An aspartate sits on a β-strand of the target, its negative charge close to an arginine and a serine. It belongs to the site considered here, on a mycothiol-dependent maleylpyruvate isomerase metal-binding domain-containing protein from Actinomycetes.

The target sequence, possibly one domain of the full protein: MTPELTRLAAELTTVIDDVAAAFGGPADPTLSGELDCDPTTPGHLLCWQYGVRVDHPAAPETTLTTLLPALRRDGWESHDRSTPREQITRFTRDGADFTIHIAGPVTIIGSTRPVPA

The starting design, a helical minibinder of 63 residues: MKLSFKEIRLLMQFVAIYYLDYPGDEEKLDEAFEYFISDYSDEEKEKLKIYYEYYKEYFKKLQ

Backbone model:
């Protein structure tokens, strides 16, 4: 992994872990790793993906409402991608993103901005 | 119409979430994927299916 991608991965991991801690339960890592940002053009742009799951979040909708202004102060833009059955909020900053998915459990998965291989 | 990096990454995150929620249940994942792509054009759906199959294989191998 390049030094730039390593730095971006550490930043994203810290943000996602902090967000998961706000939901109160233990967060279980679900995935982490380097991958091609676009699998149809391998070897061009690399991303780091990281995800965690909180099985028993306390008051997840209220927690999300509290997180929104804090994340905006840190430069994240929020976008509602909810369906009738699931609450999904996507956050973007400087080419990085993560999604908070509330469907009983809370799952938080994100990716760094693309970096040349 | 060309898919953006944002749409590709959203699909990847969608597949990861459902893979974790319904391990080993490809029928549920396929149903959720069809719902995810329902608003896209036929041309876009064909491209999304390519990425979807790639991400399914990728997440199966992470077990």
């Amino acid at each position: 992994m390049t030094p730039e991608l390593t730095r971006l991965a550490a930043e994203l991991t810290t943000v996602i872990d902090d967000v998961a801690a706000a939901f109160g339960g233990p967060a279980d890592p679900t995935l982490s790793g380097e991958l091609d940002c676009d699998p149809t053009t391998p070897g061009h742009l690399l991303c780091w993906q990281y995800g965690v799951r909180v099985d028993h979040p306390a008051a997840p909708e209220t927690t999300l409402t509290t997180l929104l202004p804090a994340l905006r102060r840190d430069g994240w833009e929020s976008h509602d991608r909810s369906t009738p059955r699931e609450q999904i909020t996507r956050f973007t900053r400087d080419g990085a993103d993560f999604t908070i998915h509330i469907a009983g459990p809370v799952t938080i998965i994100g990716s760094t901005r693309p970096v040349p291989a | 119409m060309k898919l953006s990096f944002k749409e590709i990454r959203l699909l990847m995150q969608f597949v990861a979430i459902y893979y974790l929620d319904y391990p080993g249940d490809e029928e549920k994942l396929d149903e959720a994927f069809e719902y995810f792509i329902s608003d896209y054009s036929d041309e876009e759906k064909e491209k999304l299916k390519i990425y979807y199959e790639y991400y399914k294989e990728y997440f199966k191998k992470l077990q």

Every structure and every rise or fall in binding here is computed, and none has been checked by experiment. Mutations are always in the binder, and each mutant is built from and compared with the baseline, the best design so far.

Q: The starting design has no reliable modelled position on the target, so its residues have no contacts to list. What verdict would you give L10E/Y18A/L20G, all in helix 1?

A: Neutral; predicted binding is flat. Adding a charge and cutting back two large side chains leaves the binder's position unresolved, and the baseline stays.

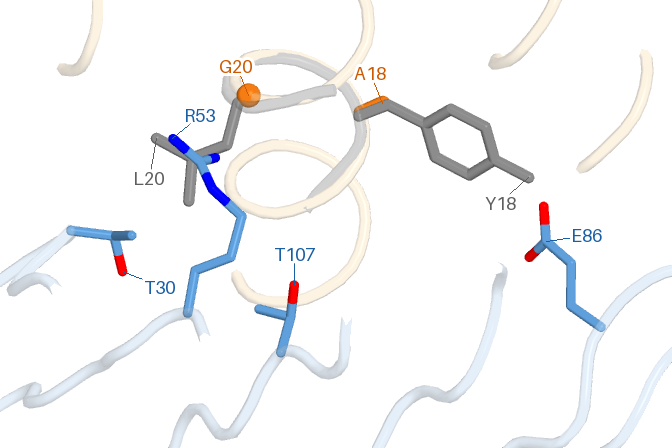
L20G and Y18A with target T30, R53, E86 and T107; old side chains are gray, new ones orange and target residues blue. In every panel, a dashed line is a polar contact in that particular model; the text goes by what most predictions agree on, which may be fewer bonds.

Q: F5W/M12Y/Y35T puts larger aromatics in helix 1 and removes one from helix 2, again with no known contacts to go on. Would you label it gain, loss or neutral?

A: Neutral, by prediction. The binder still finds no settled place, so contacts offer no explanation. The mutations are dropped.

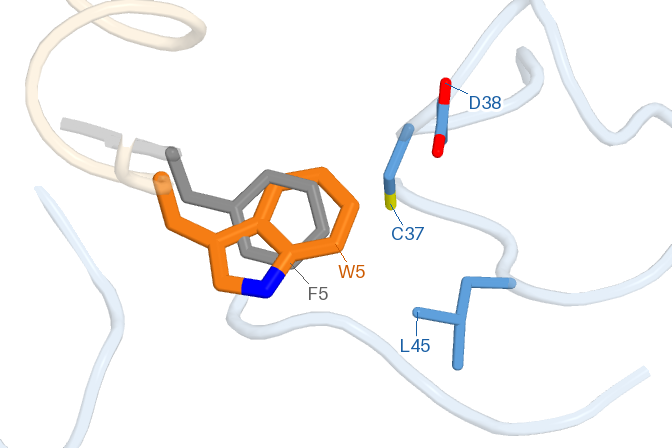
F5W with target C37, D38 and L45.

Q: What happens to binding with I17F, which trades a branched side chain in helix 1 for an aromatic ring?

A: It is expected to stay put. The extra hydrophobic surface yields no convincing interface, and the starting design remains the baseline.

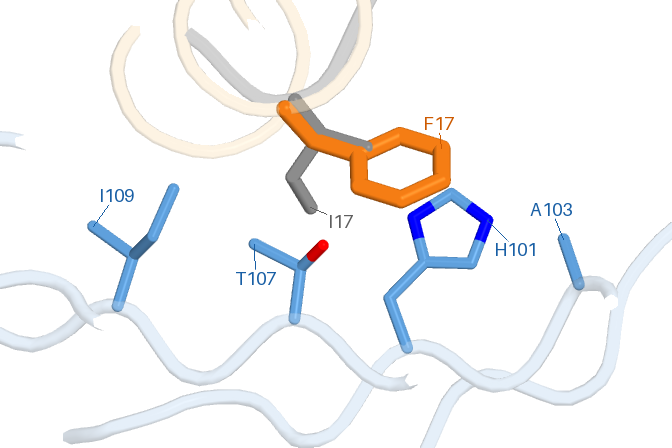
I17F with target H101, A103, T107 and I109.

Q: Q13N/A16S/Y55F shortens an amide and adds a hydroxyl in helix 1, while removing a hydroxyl in helix 3. What do you predict for target engagement?

A: Probably no change in modelled engagement. How the two proteins meet is still uncertain, and none of these mutations is kept.

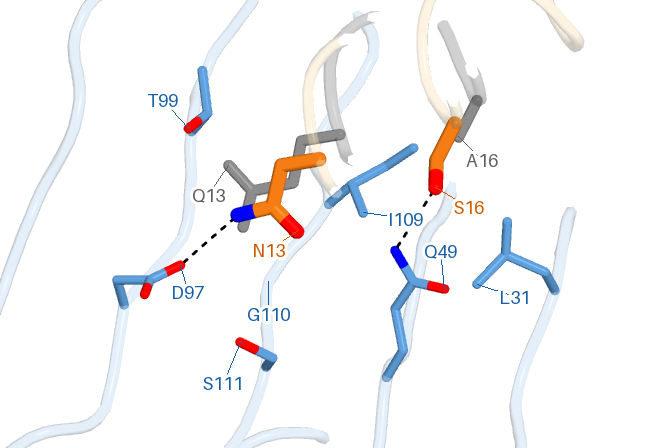
Q13N and A16S with target L31, Q49, D97 and I109.

Q: L10E/L20I/F59Y changes two leucines in helix 1 and a phenylalanine in helix 3, none with established contacts. Is it expected to keep, gain or lose binding?

A: It is predicted to gain a great deal, and becomes the baseline. The binder now has a defined position. Its E10 forms salt bridges with target R81 and R90. Its I20 rests against target T30, L31 and I109, with a backbone hydrogen bond to R53, and its Y59 hydrogen-bonds to target Q49. Charge pairing, shape and the new hydroxyl could all contribute. Credit cannot be divided, though L10E brought no gain alongside Y18A/L20G.

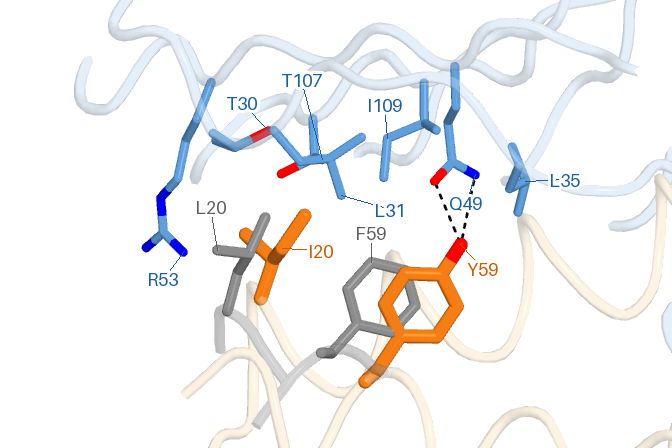
L20I and F59Y with target T30, L31, Q49, R53 and I109.

Q: Binder A16, in helix 1, only brushes target L31, Q49 and I109. How is binding affected by A16G?

A: Negatively, in the prediction, so alanine stays. G16 grazes only target I109. Binder I20 gains contact with target T107, while binder Y22 loses its contact with target H101. The methyl group may fill a small gap, and glycine also tends to loosen a helix.

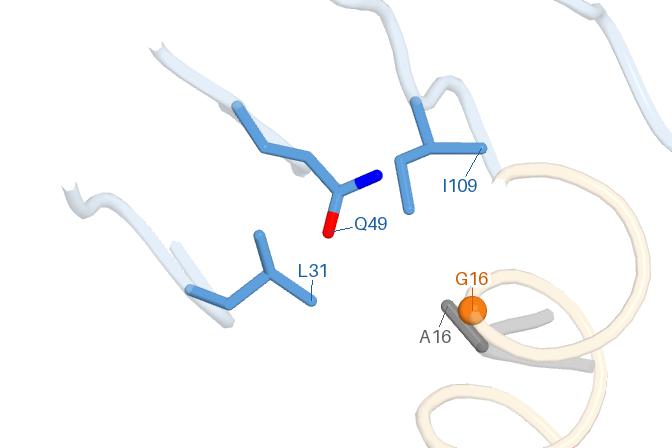
A16G with target L31, Q49 and I109.

Q: Binder R9, in helix 1, forms a salt bridge with the target's strand aspartate, D97, and hydrogen-bonds to the target backbone at G95, S111 and T112. What is your verdict on R9Q?

A: Strongly favourable; predicted binding rises sharply, and Q9 joins the baseline. It hydrogen-bonds to target R90, D97 and S111 and the G95 backbone. Glutamine both donates and accepts hydrogen bonds, which probably suits this patch of mixed charge better than arginine does. Nearby contacts rearrange too: binder Q13 switches from target R90 and T99 to Q49, and binder F5 from target D38 to C47.

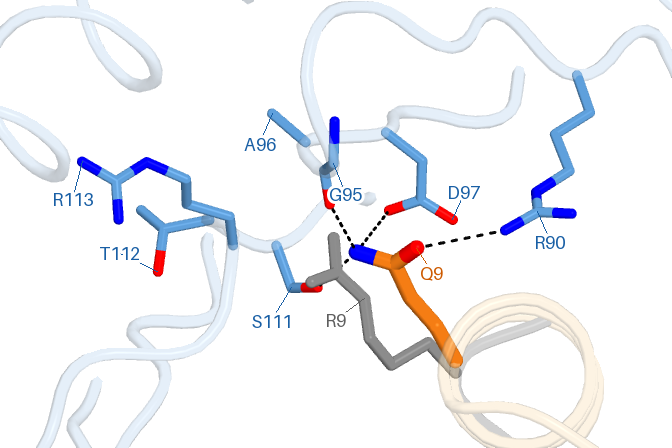
R9Q with target R90, G95, D97, S111 and T112.

Q: At the end of helix 1, binder D21 makes a salt bridge with target R53 and hydrogen bonds with H101 and T107. Is D21N a gain, a loss or neutral?

A: A predicted loss, and D21 is retained. N21 keeps only the bond to target T107. Since the two side chains are nearly the same size, the negative charge facing target R53 is probably what matters.

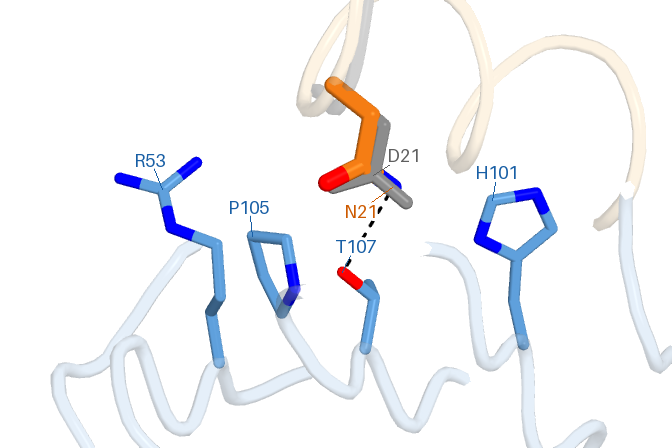
D21N with target R53, H101 and T107.

Q: Binder Y59, in helix 3, lies against target L31 and Q49 and hydrogen-bonds to the latter. What happens to binding with Y59W?

A: It is predicted to drop steeply, so the baseline stands. W59 touches target L31 but loses Q49, and binder Q9 loses its bond to target R90. The larger ring apparently cannot place a polar group where tyrosine does.

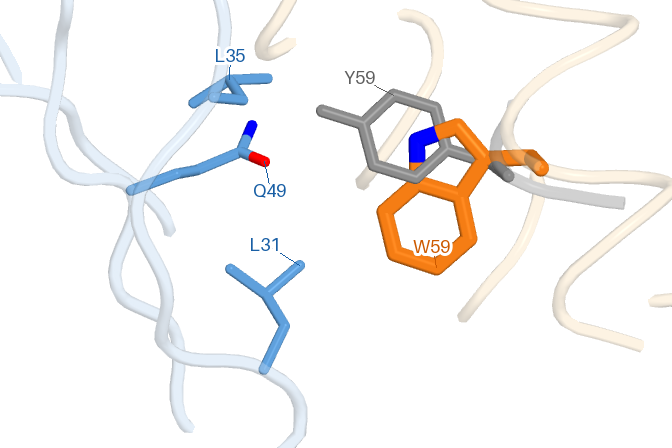
Y59W with target L31, L35 and Q49.

Q: Y59E replaces that same ring, next to target L31 and Q49, with a flexible acid. What consequence do you predict for engagement?

A: Much weaker computed engagement, and tyrosine stays. E59 makes only glancing contact with those residues, and binder Q13 also loses its bond to target Q49. Polarity alone seems insufficient; the position probably needs ring and hydroxyl together.

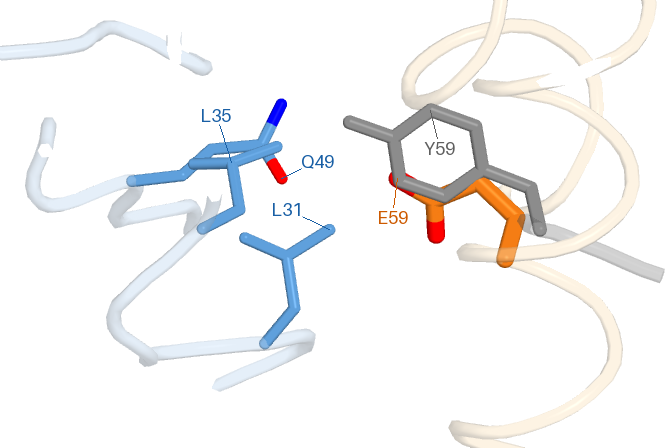
Y59E with target L31, L35 and Q49.

Q: Binder Q13, midway along helix 1, hydrogen-bonds to target Q49, D97 and S111 and lies over I109 and G110. Should Q13R keep, gain or lose binding?

A: It is expected to lose heavily, and is set aside. R13 does form a salt bridge with target D97, but the Q49 bond goes, and binder Q9 loses its bonds to target R90 and D97. The long cation likely disrupts a network worth more than the new charge pair.

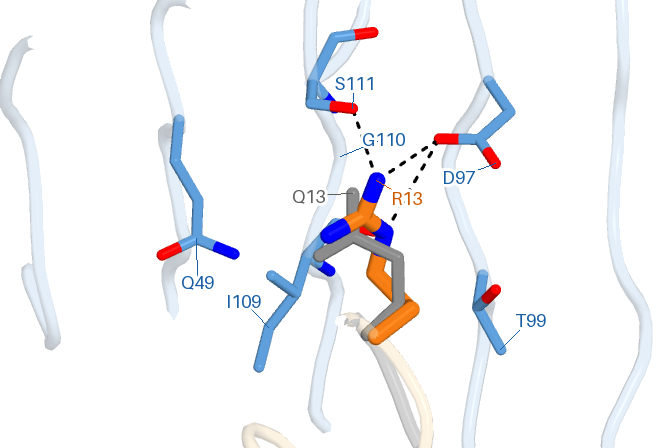
Q13R with target Q49, D97, I109 and S111.

Q: Binder I8, in helix 1, just grazes target C37. How is binding affected by I8V?

A: Negatively, according to the calculation, so I8 remains. V8 grazes the same cysteine, and local contacts do not explain the decline. Farther off, binder Y35 loses target P84 and binder Y51 loses target D38, while bonds to target D36 appear. The smaller side chain may change how the helices sit together.

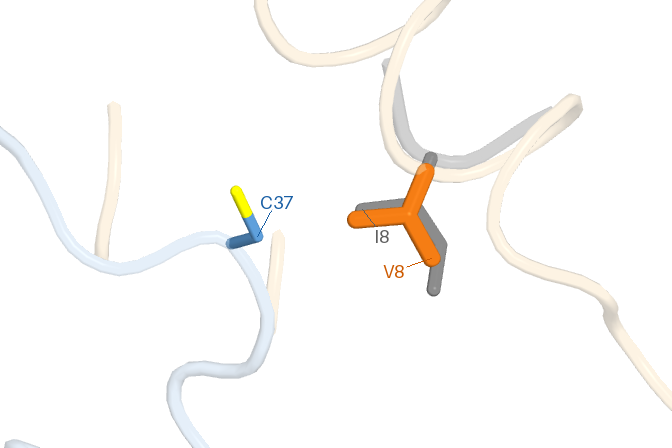
I8V with target C37.

Q: Binder Q9 links target R90, D97, S111 and the G95 backbone through hydrogen bonds. What verdict does Q9D get?

A: Unfavourable; predicted binding goes down, and glutamine is kept. D9 gains a salt bridge with target R90 and still bonds to S111, but it brings a negative charge close to D97. With arginine and aspartate both behind glutamine, the likely lesson is that either charge meets an unwelcome neighbour here.

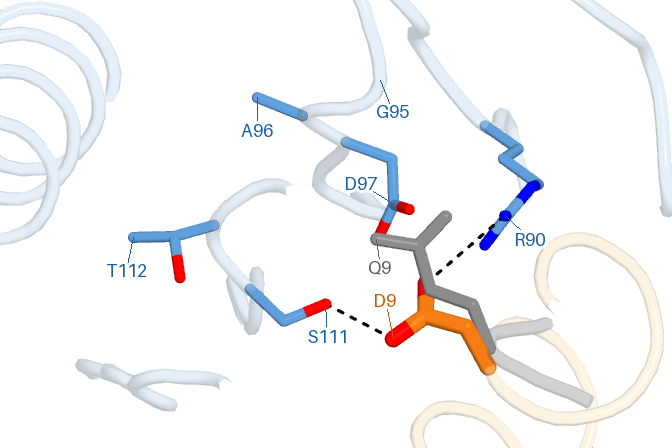
Q9D with target R90, G95, D97 and S111.

Q: Near the start of helix 1, binder F5 nestles against target C37, C47 and P114. How would you label F5W alone: gain, loss or neutral?

A: Neutral, as computed, and the baseline keeps F5. W5 touches the same residues and adds a hydrogen bond to the backbone of target G95. There seems to be room for either ring, and an added bond need not bring a net benefit.

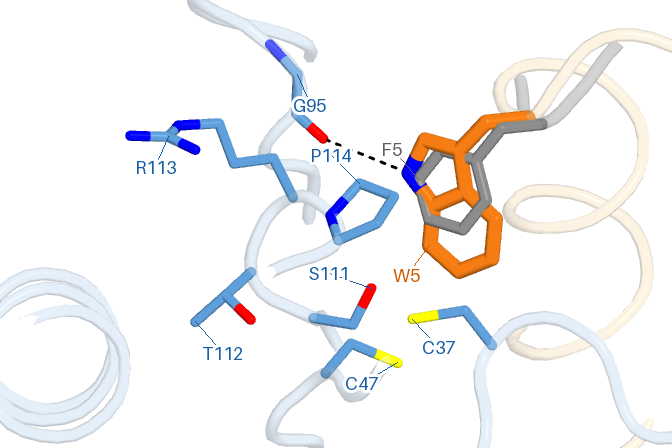
F5W with target C37, C47, G95 and P114.

Q: Binder E53, in helix 3, has no lasting contact with the target. What happens to binding when E53K reverses its charge?

A: It is predicted to go up, and K53 enters the baseline. The lysine has no lasting target contact either, although binder Q9 gains a bond to the backbone of target S111. The contacts do not readily explain this result; longer-range electrostatics or an effect on the binder's own fold is possible.

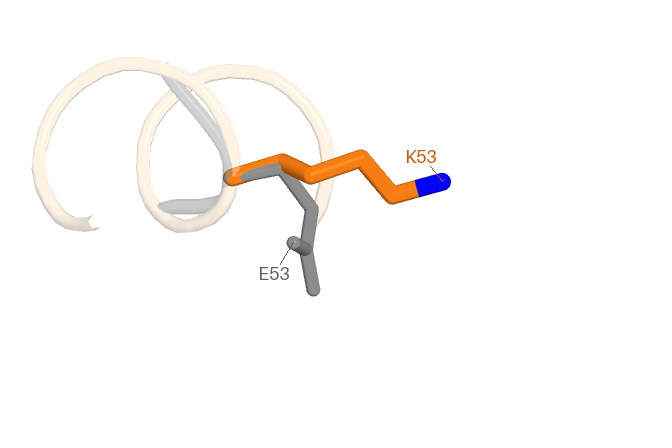
E53K, with no target residue near enough to be drawn.

Q: Binder Y51, in helix 3, covers the target loop at D38, P39 and T40 and hydrogen-bonds to D38. What does Y51V do to engagement?

A: Weaker engagement is predicted, so Y51 stays. V51 reaches only target P39, and binder E31 loses its salt bridge with target R85. Valine is probably too short to span the loop, and new bonds from binder Y54 and Y55 to target D36 do not appear to compensate.

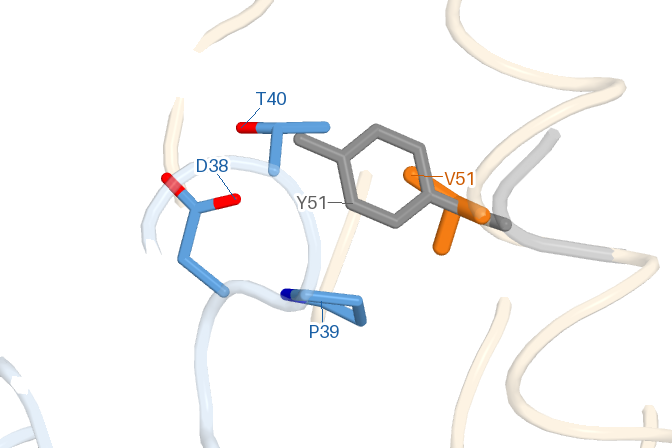
Y51V with target D38, P39 and T40.

Q: In the current baseline, binder A16 sits against target I109. Would you expect A16V to keep, gain or lose binding?

A: It is predicted to lose a great deal, and is not kept. V16 still meets target I109, but binder K6 and Q9 lose their bonds to target R90, and binder F5 leaves target C47. The branched side chain may nudge helix 1 out of place. Given the glycine result, alanine looks like the best-fitting size.

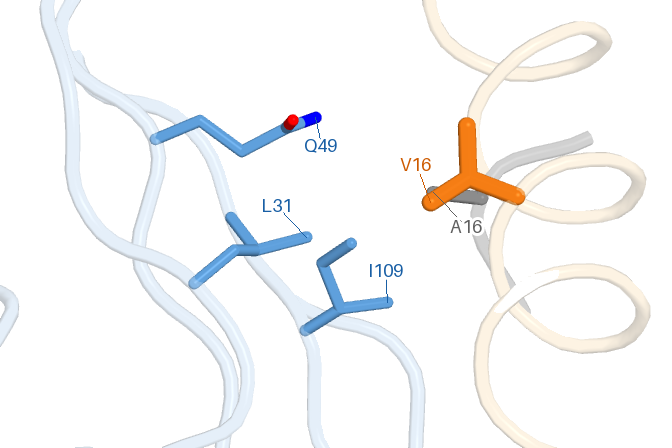
A16V with target L31, Q49 and I109.

Q: Binder M12, in helix 1, touches target L35 and Q49, and binder Q13 and Y59 both hydrogen-bond to that same Q49. How is binding affected by M12I/Q13N/Y59F?

A: Very negatively, in the model, and the baseline holds. I12 touches only target L35. N13 keeps its bonds to target Q49 and D97 but loses S111, and F59 meets target Q49 without a hydroxyl to bond with. Binder Q9 also loses its bonds to target R90 and D97. Conservative changes may add up, but no single one can be blamed.

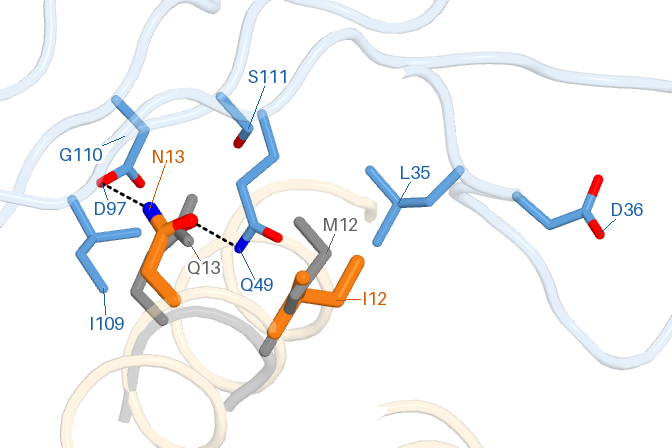
Q13N and M12I with target L35, Q49, D97 and S111.

Q: Binder Q9 bonds around target D97, binder E10 pairs with target R81 and R90, and binder Y59 meets target L31 and Q49. What verdict would you give Q9N/E10T/Y59M?

A: Strongly unfavourable; predicted binding falls a long way, and the mutant is discarded. N9 bonds only to target D97 and S111. T10 hydrogen-bonds to target R90 but cannot form salt bridges, and M59 merely skims target L31. Lost reach, charge and ring surface are all plausible causes, and this mutant does not separate them.

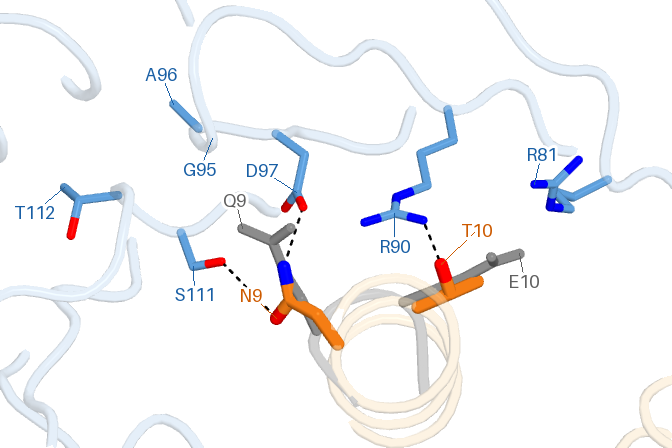
Q9N and E10T with target R81, R90, D97 and S111.

The best design overall carries R9Q/L10E/L20I/E53K/F59Y. It has a confidently modelled interface and is predicted to bind far better than the start.

Its sequence: MKLSFKEIQELMQFVAIYYIDYPGDEEKLDEAFEYFISDYSDEEKEKLKIYYKYYKEYYKKLQ

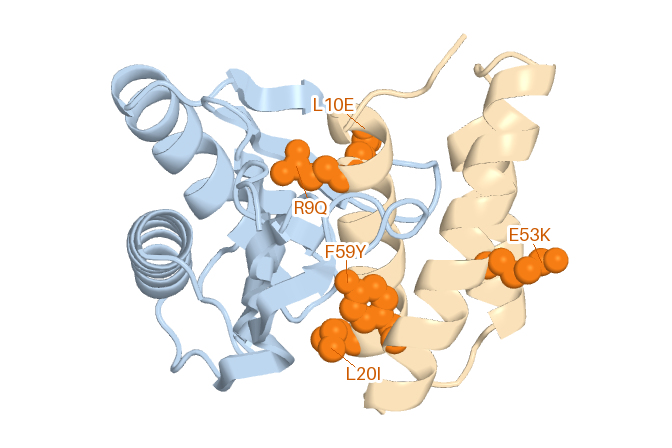
The whole final complex, with the target pale blue, the binder pale orange and side chains that differ from the start as orange spheres.

For this target, the predictions favour a helix laid across the strands, with neutral glutamines at binder positions 9 and 13 sharing hydrogen bonds around target D97 and S111. They favour acids on either side: binder D21 facing target R53 and, on evidence from combined mutations only, binder E10 facing target R81 and R90. Binder position 16 does best with a small alanine against target I109. Nearby, binder I17 and I20 supply hydrophobic contact, though their separate contributions to this interface are untested.

Helix 3 is best served by tyrosines that offer both a ring and a hydroxyl, with Y51 on the target's D38 loop and Y59 at target L31 and Q49. Binder position 5 accepts phenylalanine or tryptophan, and lysine is preferred to glutamate at 53 for reasons that remain unclear.

The predictions argue against arginine or aspartate at binder position 9 and arginine at 13, even though each makes a salt bridge. They also disfavour removing the charge at 21, shrinking or enlarging A16, trimming I8 or Y51 to valine, and giving up the tyrosine at 59.